Researcher: The target is chitinase from Aspergillus.

Target sequence: MAATKRVVGYYADWTVYRNFTPTDLDAGLFTHINYAFADINPNGTVYLFDPWAATQMKFPGDLKSESGDNIYGCVKQLFLVKKKYRNLKLMLSIGGYSLSGNFTTPTSTRQGRKEFAASAVKLVQDLGFDGIDIDWEYPTENTQPDDMVQLLAETRSVS

Starting minibinder: MALKFKMNLDSEHADAGIEALKKVFALHKKYKGDKKKFKKEKDKLLKEYRKKYGDPFPLDVEV

Modelled complex:
């Protein structure tokens, strides 16, 4: 029987600039790694905050001769970690403390929720992640609880 | 009260997760101002969903 509770770690990709890479994680301690963070445009589009760190930076062992279809960066390094820890799940974490203010406007409209859902699912699929972590701090005022429910329903319908 | 919500979109039970989230928001409204009571009732609710749909259940809520 697997544990009834998640043990979630974070990989914050800005730490790569301080020489902390995904392979430095003690990954055996976790069931899930949240990749922090994706941001949200006012129109709802979800995108990688630092695409250079996430998908473009090369590490020792990366093949320079590969076509432009290859994913490098910290995302590739996390997949190498996942190969060693087969039960590990990788989640795209959208929002977080600094970016949660960007949820309110796009989630309050049907069009914004649709764009969020389409772009988030596409990004997860393109990166080979296992799912989405929505880190909205804190959707408890006004219409925000209903907006969150509708956001998740819309995102589920696309995936 | 700081509520973080996580949803596993891979799960075949993701729709049940959304249903559970609606109920978590209802509990939050009901027990506004009582973090300890809200956490207790939220944990009870999610335990019932995990019993019905299995572990890990796609919705997780941190208080």
């Amino acid at each position: 029987m697997a544990a009834t509770k998640r043990v979630v770690g974070y990989y914050a990709d800005w730490t790569v600039y301080r020489n902390f890479t995904p392979t430095d994680l003690d990954a055996g301690l976790f069931t899930h790694i949240n990749y922090a963070f994706a941001d949200i445009n006012p129109n709802g589009t979800v995108y990688l905050f630092d695409p250079w760190a996430a998908t473009q930076m090369k590490f020792p062992g990366d093949l320079k001769s590969e076509s432009g279809d290859n994913i490098y960066g910290c995302v590739k390094q996390l997949f190498l970690v996942k190969k060693k820890y087969r039960n590990l799940k990788l989640m795209l974490s959208i929002g977080g403390y600094s970016l949660s203010g960007n949820f309110t406007t796009p989630t309050s409209t049907r069009q914004g929720r649709k764009e969020f859902a389409a772009s988030a699912v596409k990004l997860v699929q393109d990166l080979g992640f296992d799912g989405i972590d929505i880190d909205w701090e804190y959707p408890t005022e006004n219409t925000q609880p209903d907006d969150m429910v509708q956001l998740l329903a819309e995102t589920r319908s696309v995936s | 009260m700081a509520l973080k919500f996580k949803m596993n979109l891979d799960s075949e039970h993701a729709d049940a997760g959304i249903e559970a989230l609606k109920k978590v928001f209802a509990l939050h409204k009901k027990y506004k101002g009582d973090k300890k009571k809200f956490k207790k009732e939220k944990d009870k609710l999610l335990k019932e969903y995990r019993k019905k749909y299995g572990d890990p259940f796609p919705l997780d809520v941190e208080v």

Modeller: All structures and binding outcomes here are model predictions and do not represent experimental measurements.

Researcher: The first candidate has L3→V and F5→Y in the binder's first strand, where L3 rests on target T140 and F5 on P139. What happens?

Modeller: The prediction is about level with the starting design, which remains the parent sequence. V3 only grazes target W136 and Y138, while Y5 keeps P139 and adds M148. Binder K6 loses its salt bridge to target D133, so gains and losses may cancel.

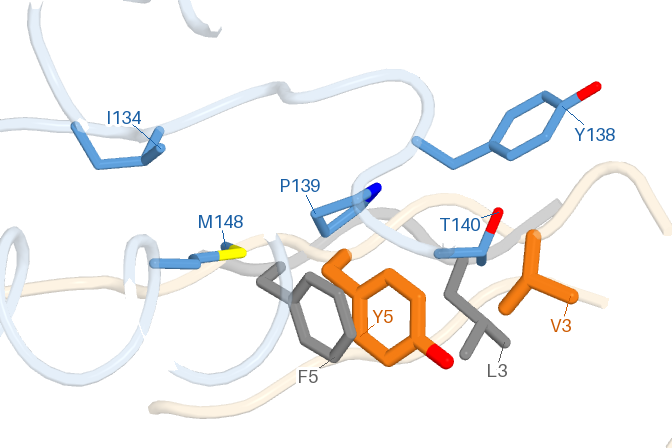
L3→V and F5→Y near target Y138, P139, T140 and M148, with old side chains gray, new ones orange and target residues blue. Throughout, dashed lines are the polar contacts of just the one model drawn; a bond that most other predictions lack is treated as absent in the text.

Researcher: What about pairing L3→V with A2→S? Binder A2 lies against target Y138.

Modeller: This comes out ahead in the prediction and becomes the parent sequence. S2 hydrogen-bonds to Y138, and binder F5 and L9 gain backbone hydrogen bonds to target W136 and I132, though K6 again loses D133. Serine's hydroxyl and valine's preference for strands may together help the binder pair with the target's strand.

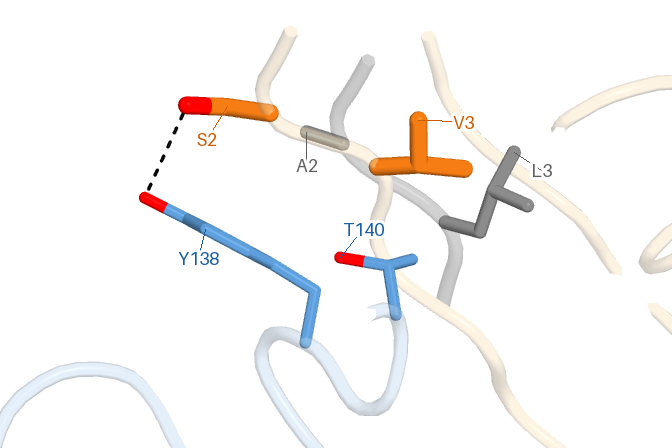
A2→S and L3→V beside target Y138 and T140.

Researcher: Binder K4, on the same strand, touches target E137. How does K4→R fare?

Modeller: It makes no real difference in the prediction, and K4 stays. Arginine forms salt bridges with target D135 and E137, but such pairs may gain little over leaving the charges in water.

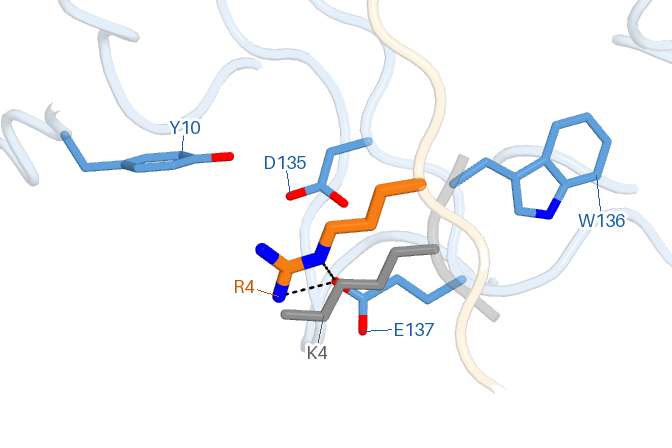
K4→R with target D135, W136 and E137.

Researcher: Next are two loop mutations, L9→F and D55→L. Binder L9 contacts target L152 and T155, with hydrogen bonds to I132 and R156, while D55 touches T4.

Modeller: The pair comes out far ahead in the prediction, and both are carried forward. The pose shifts. F9 nestles among target V121, V124, G131, I132 and S159 and bonds backbone to backbone with D130, binder V3 takes over the bond to W136, and L55 lies along target A3, T4 and K5. Burying a ring in a largely nonpolar pocket is a plausible reason, but the mutations' shares cannot be separated.

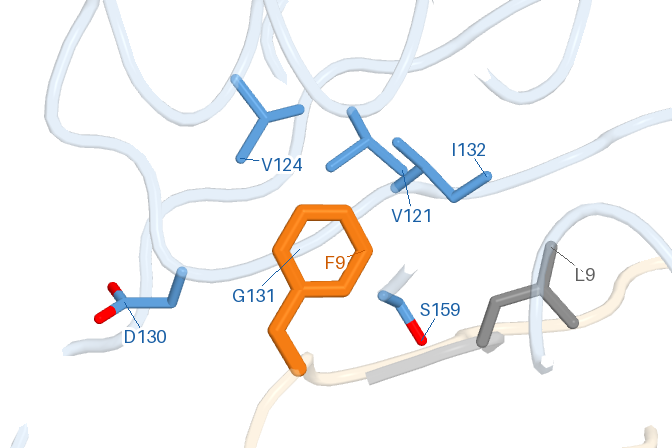
L9→F near target V121, V124, I132 and S159, with the old binder laid onto the new pose.

Researcher: In the binder's first helix, K22 leans on target V149. What does K22→I do?

Modeller: The prediction puts it far behind, so lysine stays. I22 still touches V149, but the pose shifts and the bond to target W136 passes from binder V3 back to F5. The local contacts don't explain so large a loss.

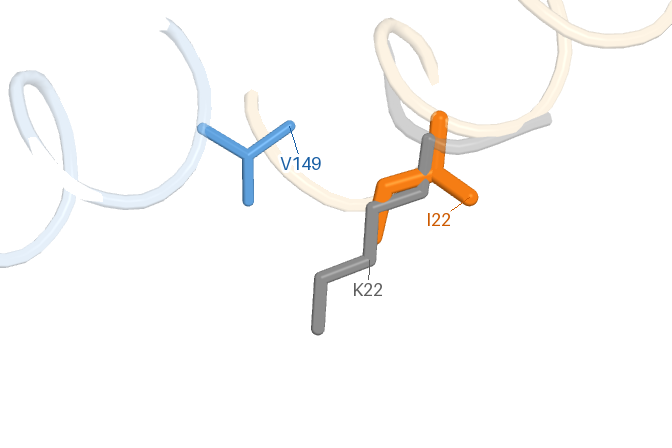
K22→I beside target V149.

Researcher: And N8→L, in the first strand? Binder N8 sits against target M91.

Modeller: That candidate comes out ahead in the prediction and is the new parent sequence. L8 keeps M91 and also reaches target K89 and D130, while binder S11 gains a hydrogen bond to the backbone of R156. Leucine probably suits the methionine and the hydrocarbon stem of the lysine better than a polar amide does.

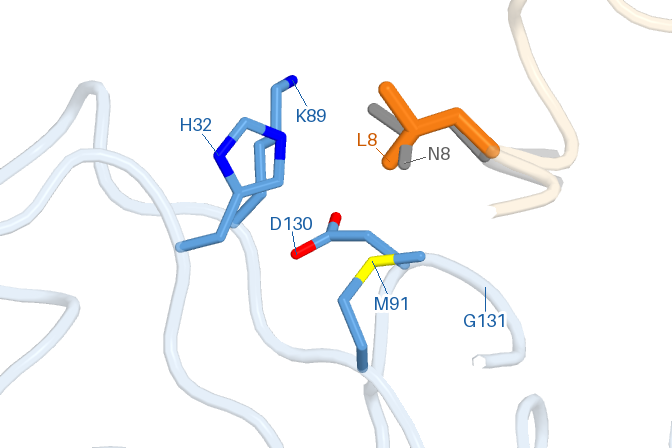
N8→L among target K89, M91 and D130.

Researcher: Suppose K4→M comes with L21→A. Binder K4 now touches target D135, and L21, in the first helix, meets M148 and V149.

Modeller: Together they come out behind in the prediction, and neither is kept. M4 still touches D135, but A21 only brushes target L152. Lost hydrophobic packing against the target's helix is a likely cost, though removing a positive charge beside D135 could also matter.

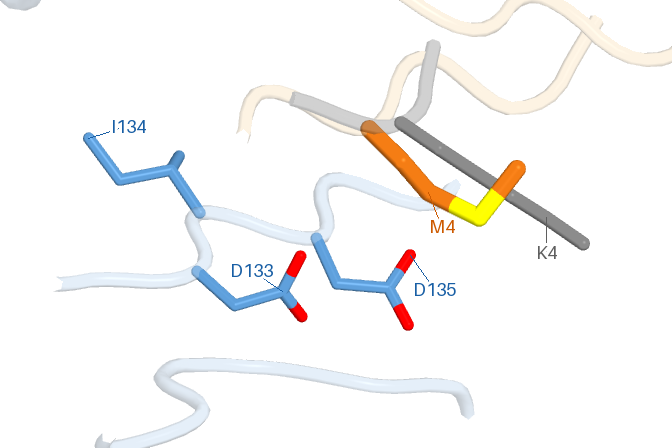
K4→M beside target D133, I134 and D135.

Researcher: How about L8→N with L55→D, restoring both starting residues? Binder L8 covers target K89, M91 and D130, and L55 touches T4.

Modeller: In the prediction this falls behind the parent sequence, so both leucines stay. N8 and D55 make only faint contact, and binder S11 loses its bond to target R156. That agrees with the earlier gain from L8, but leaves the separate value of L55 unknown.

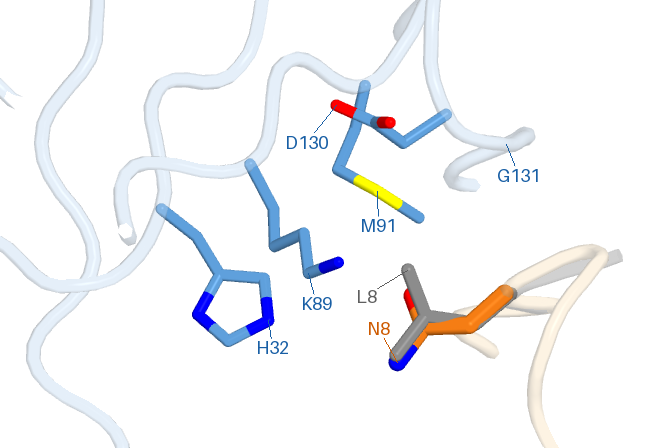
L8→N near target H32, K89, M91 and D130.

Researcher: Binder D10, in the loop after the first strand, just grazes target K89. What comes of D10→E?

Modeller: The predicted result is essentially unchanged, and D10 is retained. E10 finds no lasting partner on the target, so the extra length probably just extends into water.

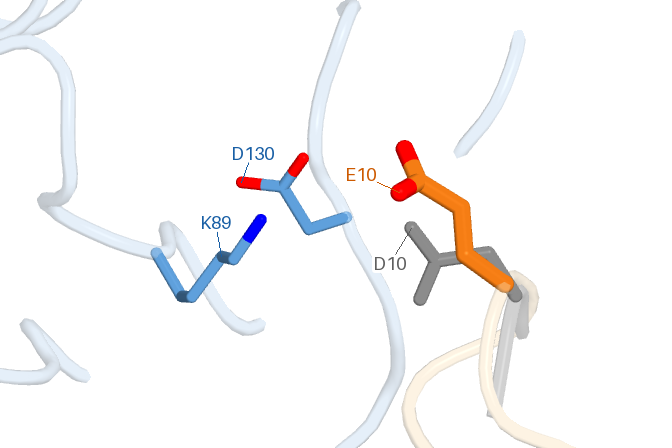
D10→E near target K89 and D130.

Researcher: And D10→E together with P56→G? Binder P56 is a loop residue resting on target R6.

Modeller: These finish about even in the prediction, and neither is adopted. E10 and G56 have no steady target contact, but binder L55 trades target T4 for R6 and hydrogen-bonds to its backbone. The neighbour may be compensating for the missing proline.

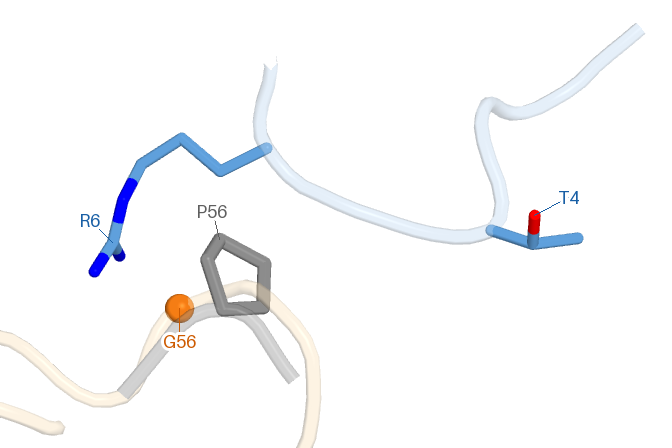
P56→G near target T4 and R6.

Researcher: Another candidate combines K4→R with A14→N. Binder K4 touches target D135, and A14, in the first helix, touches R156.

Modeller: The prediction is a tie, leaving the parent sequence as it is. R4 forms a salt bridge to D135 and N14 stays against R156, while binder S11 loses its bond there. Once again, added charge pairing at position 4 brings no evident benefit.

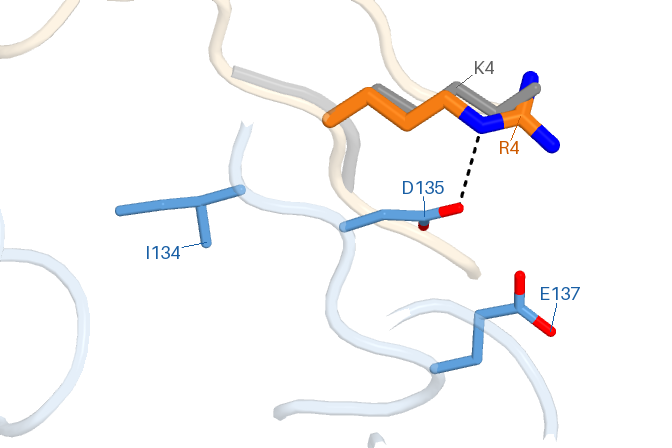
K4→R with target I134, D135 and E137.

Researcher: Further along that helix, binder I18 contacts target L152. How does I18→M compare?

Modeller: It comes out behind in the prediction, so isoleucine is kept. M18 reaches target A153 and R156 as well as L152, so the contacts don't account for the loss. Perhaps holding a flexible methionine in place costs more than it returns.

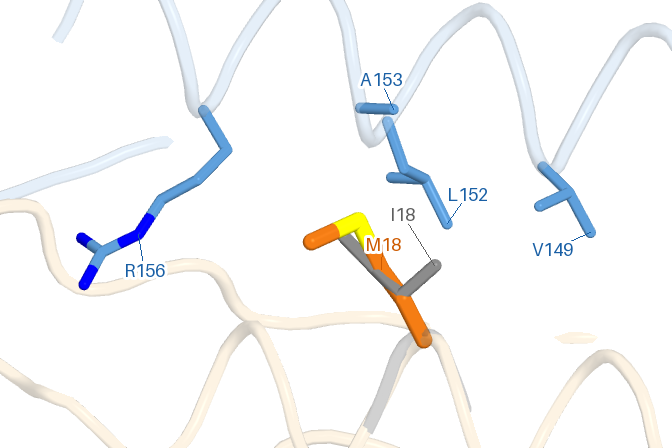
I18→M against target V149, L152, A153 and R156.

Researcher: What about F25→E with P58→M? Binder F25, in the first helix, sits on target P139, P145 and V149, while the loop residue P58 skims R6.

Modeller: This candidate lands far behind in the prediction and is dropped. It has no reliable docked structure, so its contacts are unknown. Replacing a ring with a charge on a nonpolar patch is the likelier cause, although P58→M may contribute.

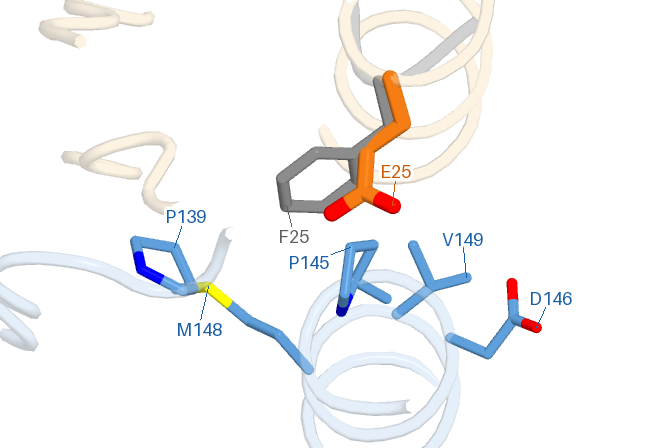
F25→E near target P139, P145 and V149, with the variant laid onto the earlier design's pose.

Researcher: Now take K6→L and D60→E, in the binder's first and second strands. K6 touches target R6 and V8 and again has a salt bridge to D133, while D60 has one to target R6.

Modeller: They come out on a par with the parent sequence in the prediction and are not taken up. L6 lies against target R6, H32 and M91, and E60 preserves the salt bridge to R6. New packing may offset the lost pairing with D133.

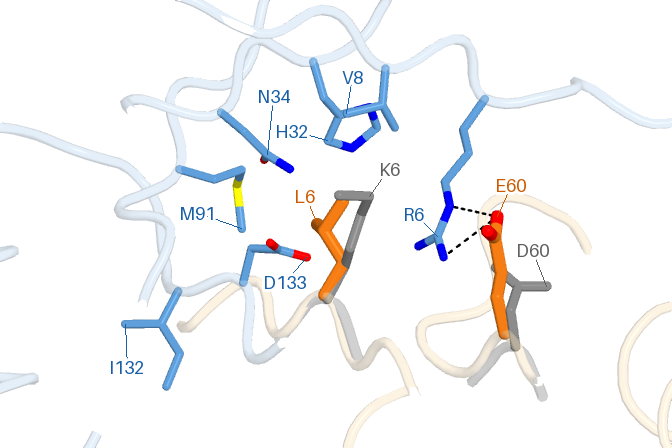
K6→L and D60→E around target R6, V8, H32, M91 and D133.

Researcher: What if F25→I alone replaces the binder's ring on target P139, P145 and V149?

Modeller: By the prediction it comes out far behind, and F25 stays. Of those partners, I25 keeps only P145. Being hydrophobic is apparently not enough here, and the broad, flat ring seems necessary to span the prolines and the valine.

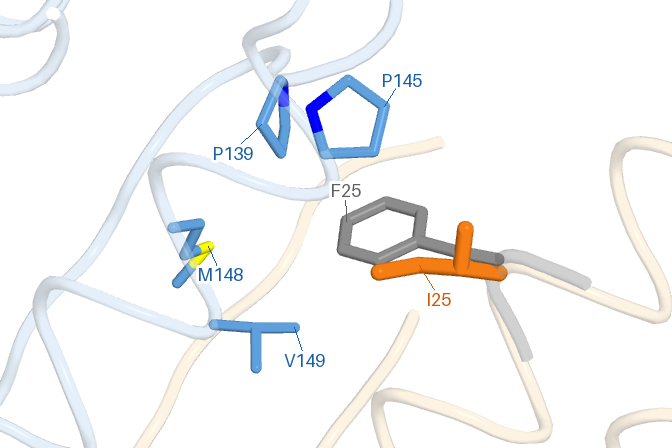
F25→I near target P139, P145, M148 and V149.

Researcher: Consider F9→Y with A14→L. Binder F9 occupies the pocket around target V121, V124 and I132, and A14 touches R156.

Modeller: The pair comes out behind in the prediction, so neither is carried forward. Y9 keeps its backbone bond to target D130 but loses the pocket contacts, while L14 still touches R156. The hydroxyl may be too bulky or polar for the pocket, though an effect of L14 cannot be excluded.

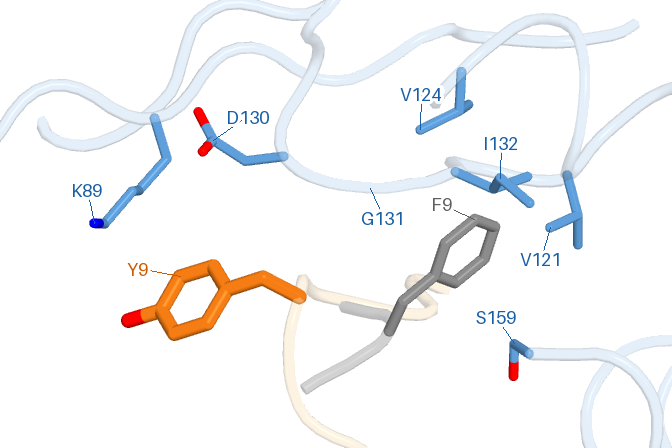
F9→Y near target V121, V124, D130 and I132.

Researcher: Binder D15, in the first helix, forms a salt bridge with target R156. What does D15→E change?

Modeller: Next to nothing in the prediction, and D15 remains. E15 holds the same salt bridge and also lies against R156, whose flexible side chain can probably accommodate either acid.

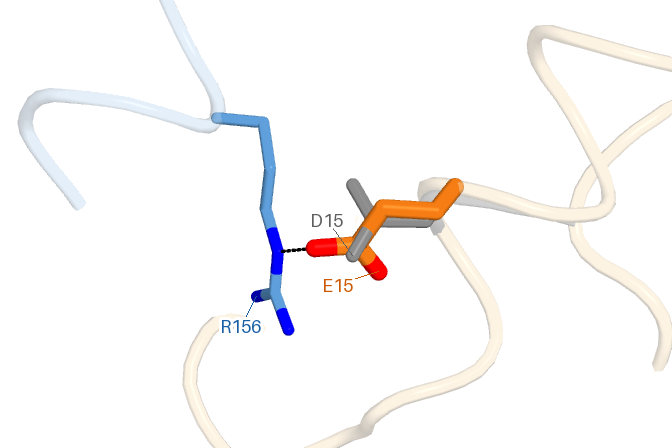
D15→E beside target R156.

Researcher: And L21→V, where the binder's leucine meets target M148 and V149?

Modeller: Valine comes out far behind in the prediction and is discarded. V21 touches target L152 but loses both of leucine's partners. As with alanine, shorter reach probably leaves a gap, and valine's poor fit to helices may add to the cost.

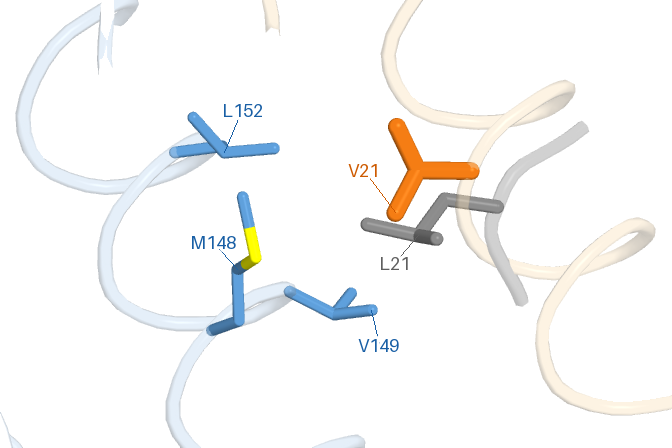
L21→V near target M148, V149 and L152.

Researcher: Which design ranks best overall?

Modeller: The parent sequence carrying A2→S, L3→V, N8→L, L9→F and D55→L. It comes out far ahead of the start in the prediction, with a confidently modelled interface.

Final sequence: MSVKFKMLFDSEHADAGIEALKKVFALHKKYKGDKKKFKKEKDKLLKEYRKKYGLPFPLDVEV

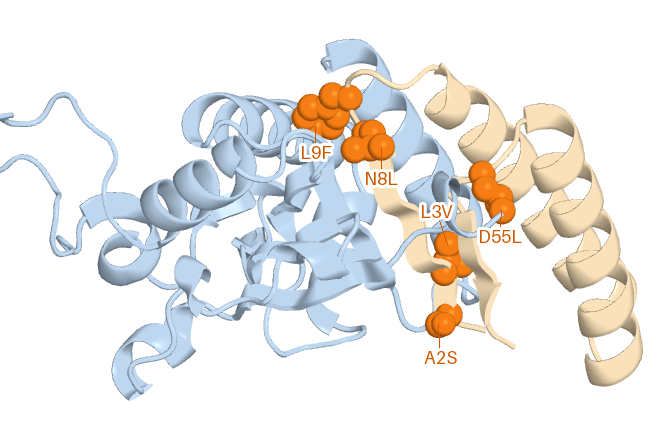
The whole final complex, with the target pale blue, the binder pale orange and side chains that differ from the start as orange spheres.

Researcher: What does this target want from a binder?

Modeller: The predictions favor a strand that pairs with the target's backbone from D130 to W136, through binder V3, F5, M7 and F9. They favor leucine at binder position 8 over target M91, and phenylalanine at 9 in the V121 and V124 pocket. S2, V3, F9 and L55 all arrived in pairs, so their individual worth is less certain.

On the binder's helix, the predictions favor branched I18 against target L152, full-length L21 against M148 and V149, and aromatic F25 across P139 and P145. Lysine is preferred to isoleucine at 22, for unclear reasons. Charged positions look more forgiving, accepting lysine or arginine at binder position 4 and either acid at 10, 15 and 60, with no predicted gain from swapping. They argue against shrinking L21 or F25, lengthening I18 to methionine and, more tentatively, putting polar groups on the side chains at 9 or 25.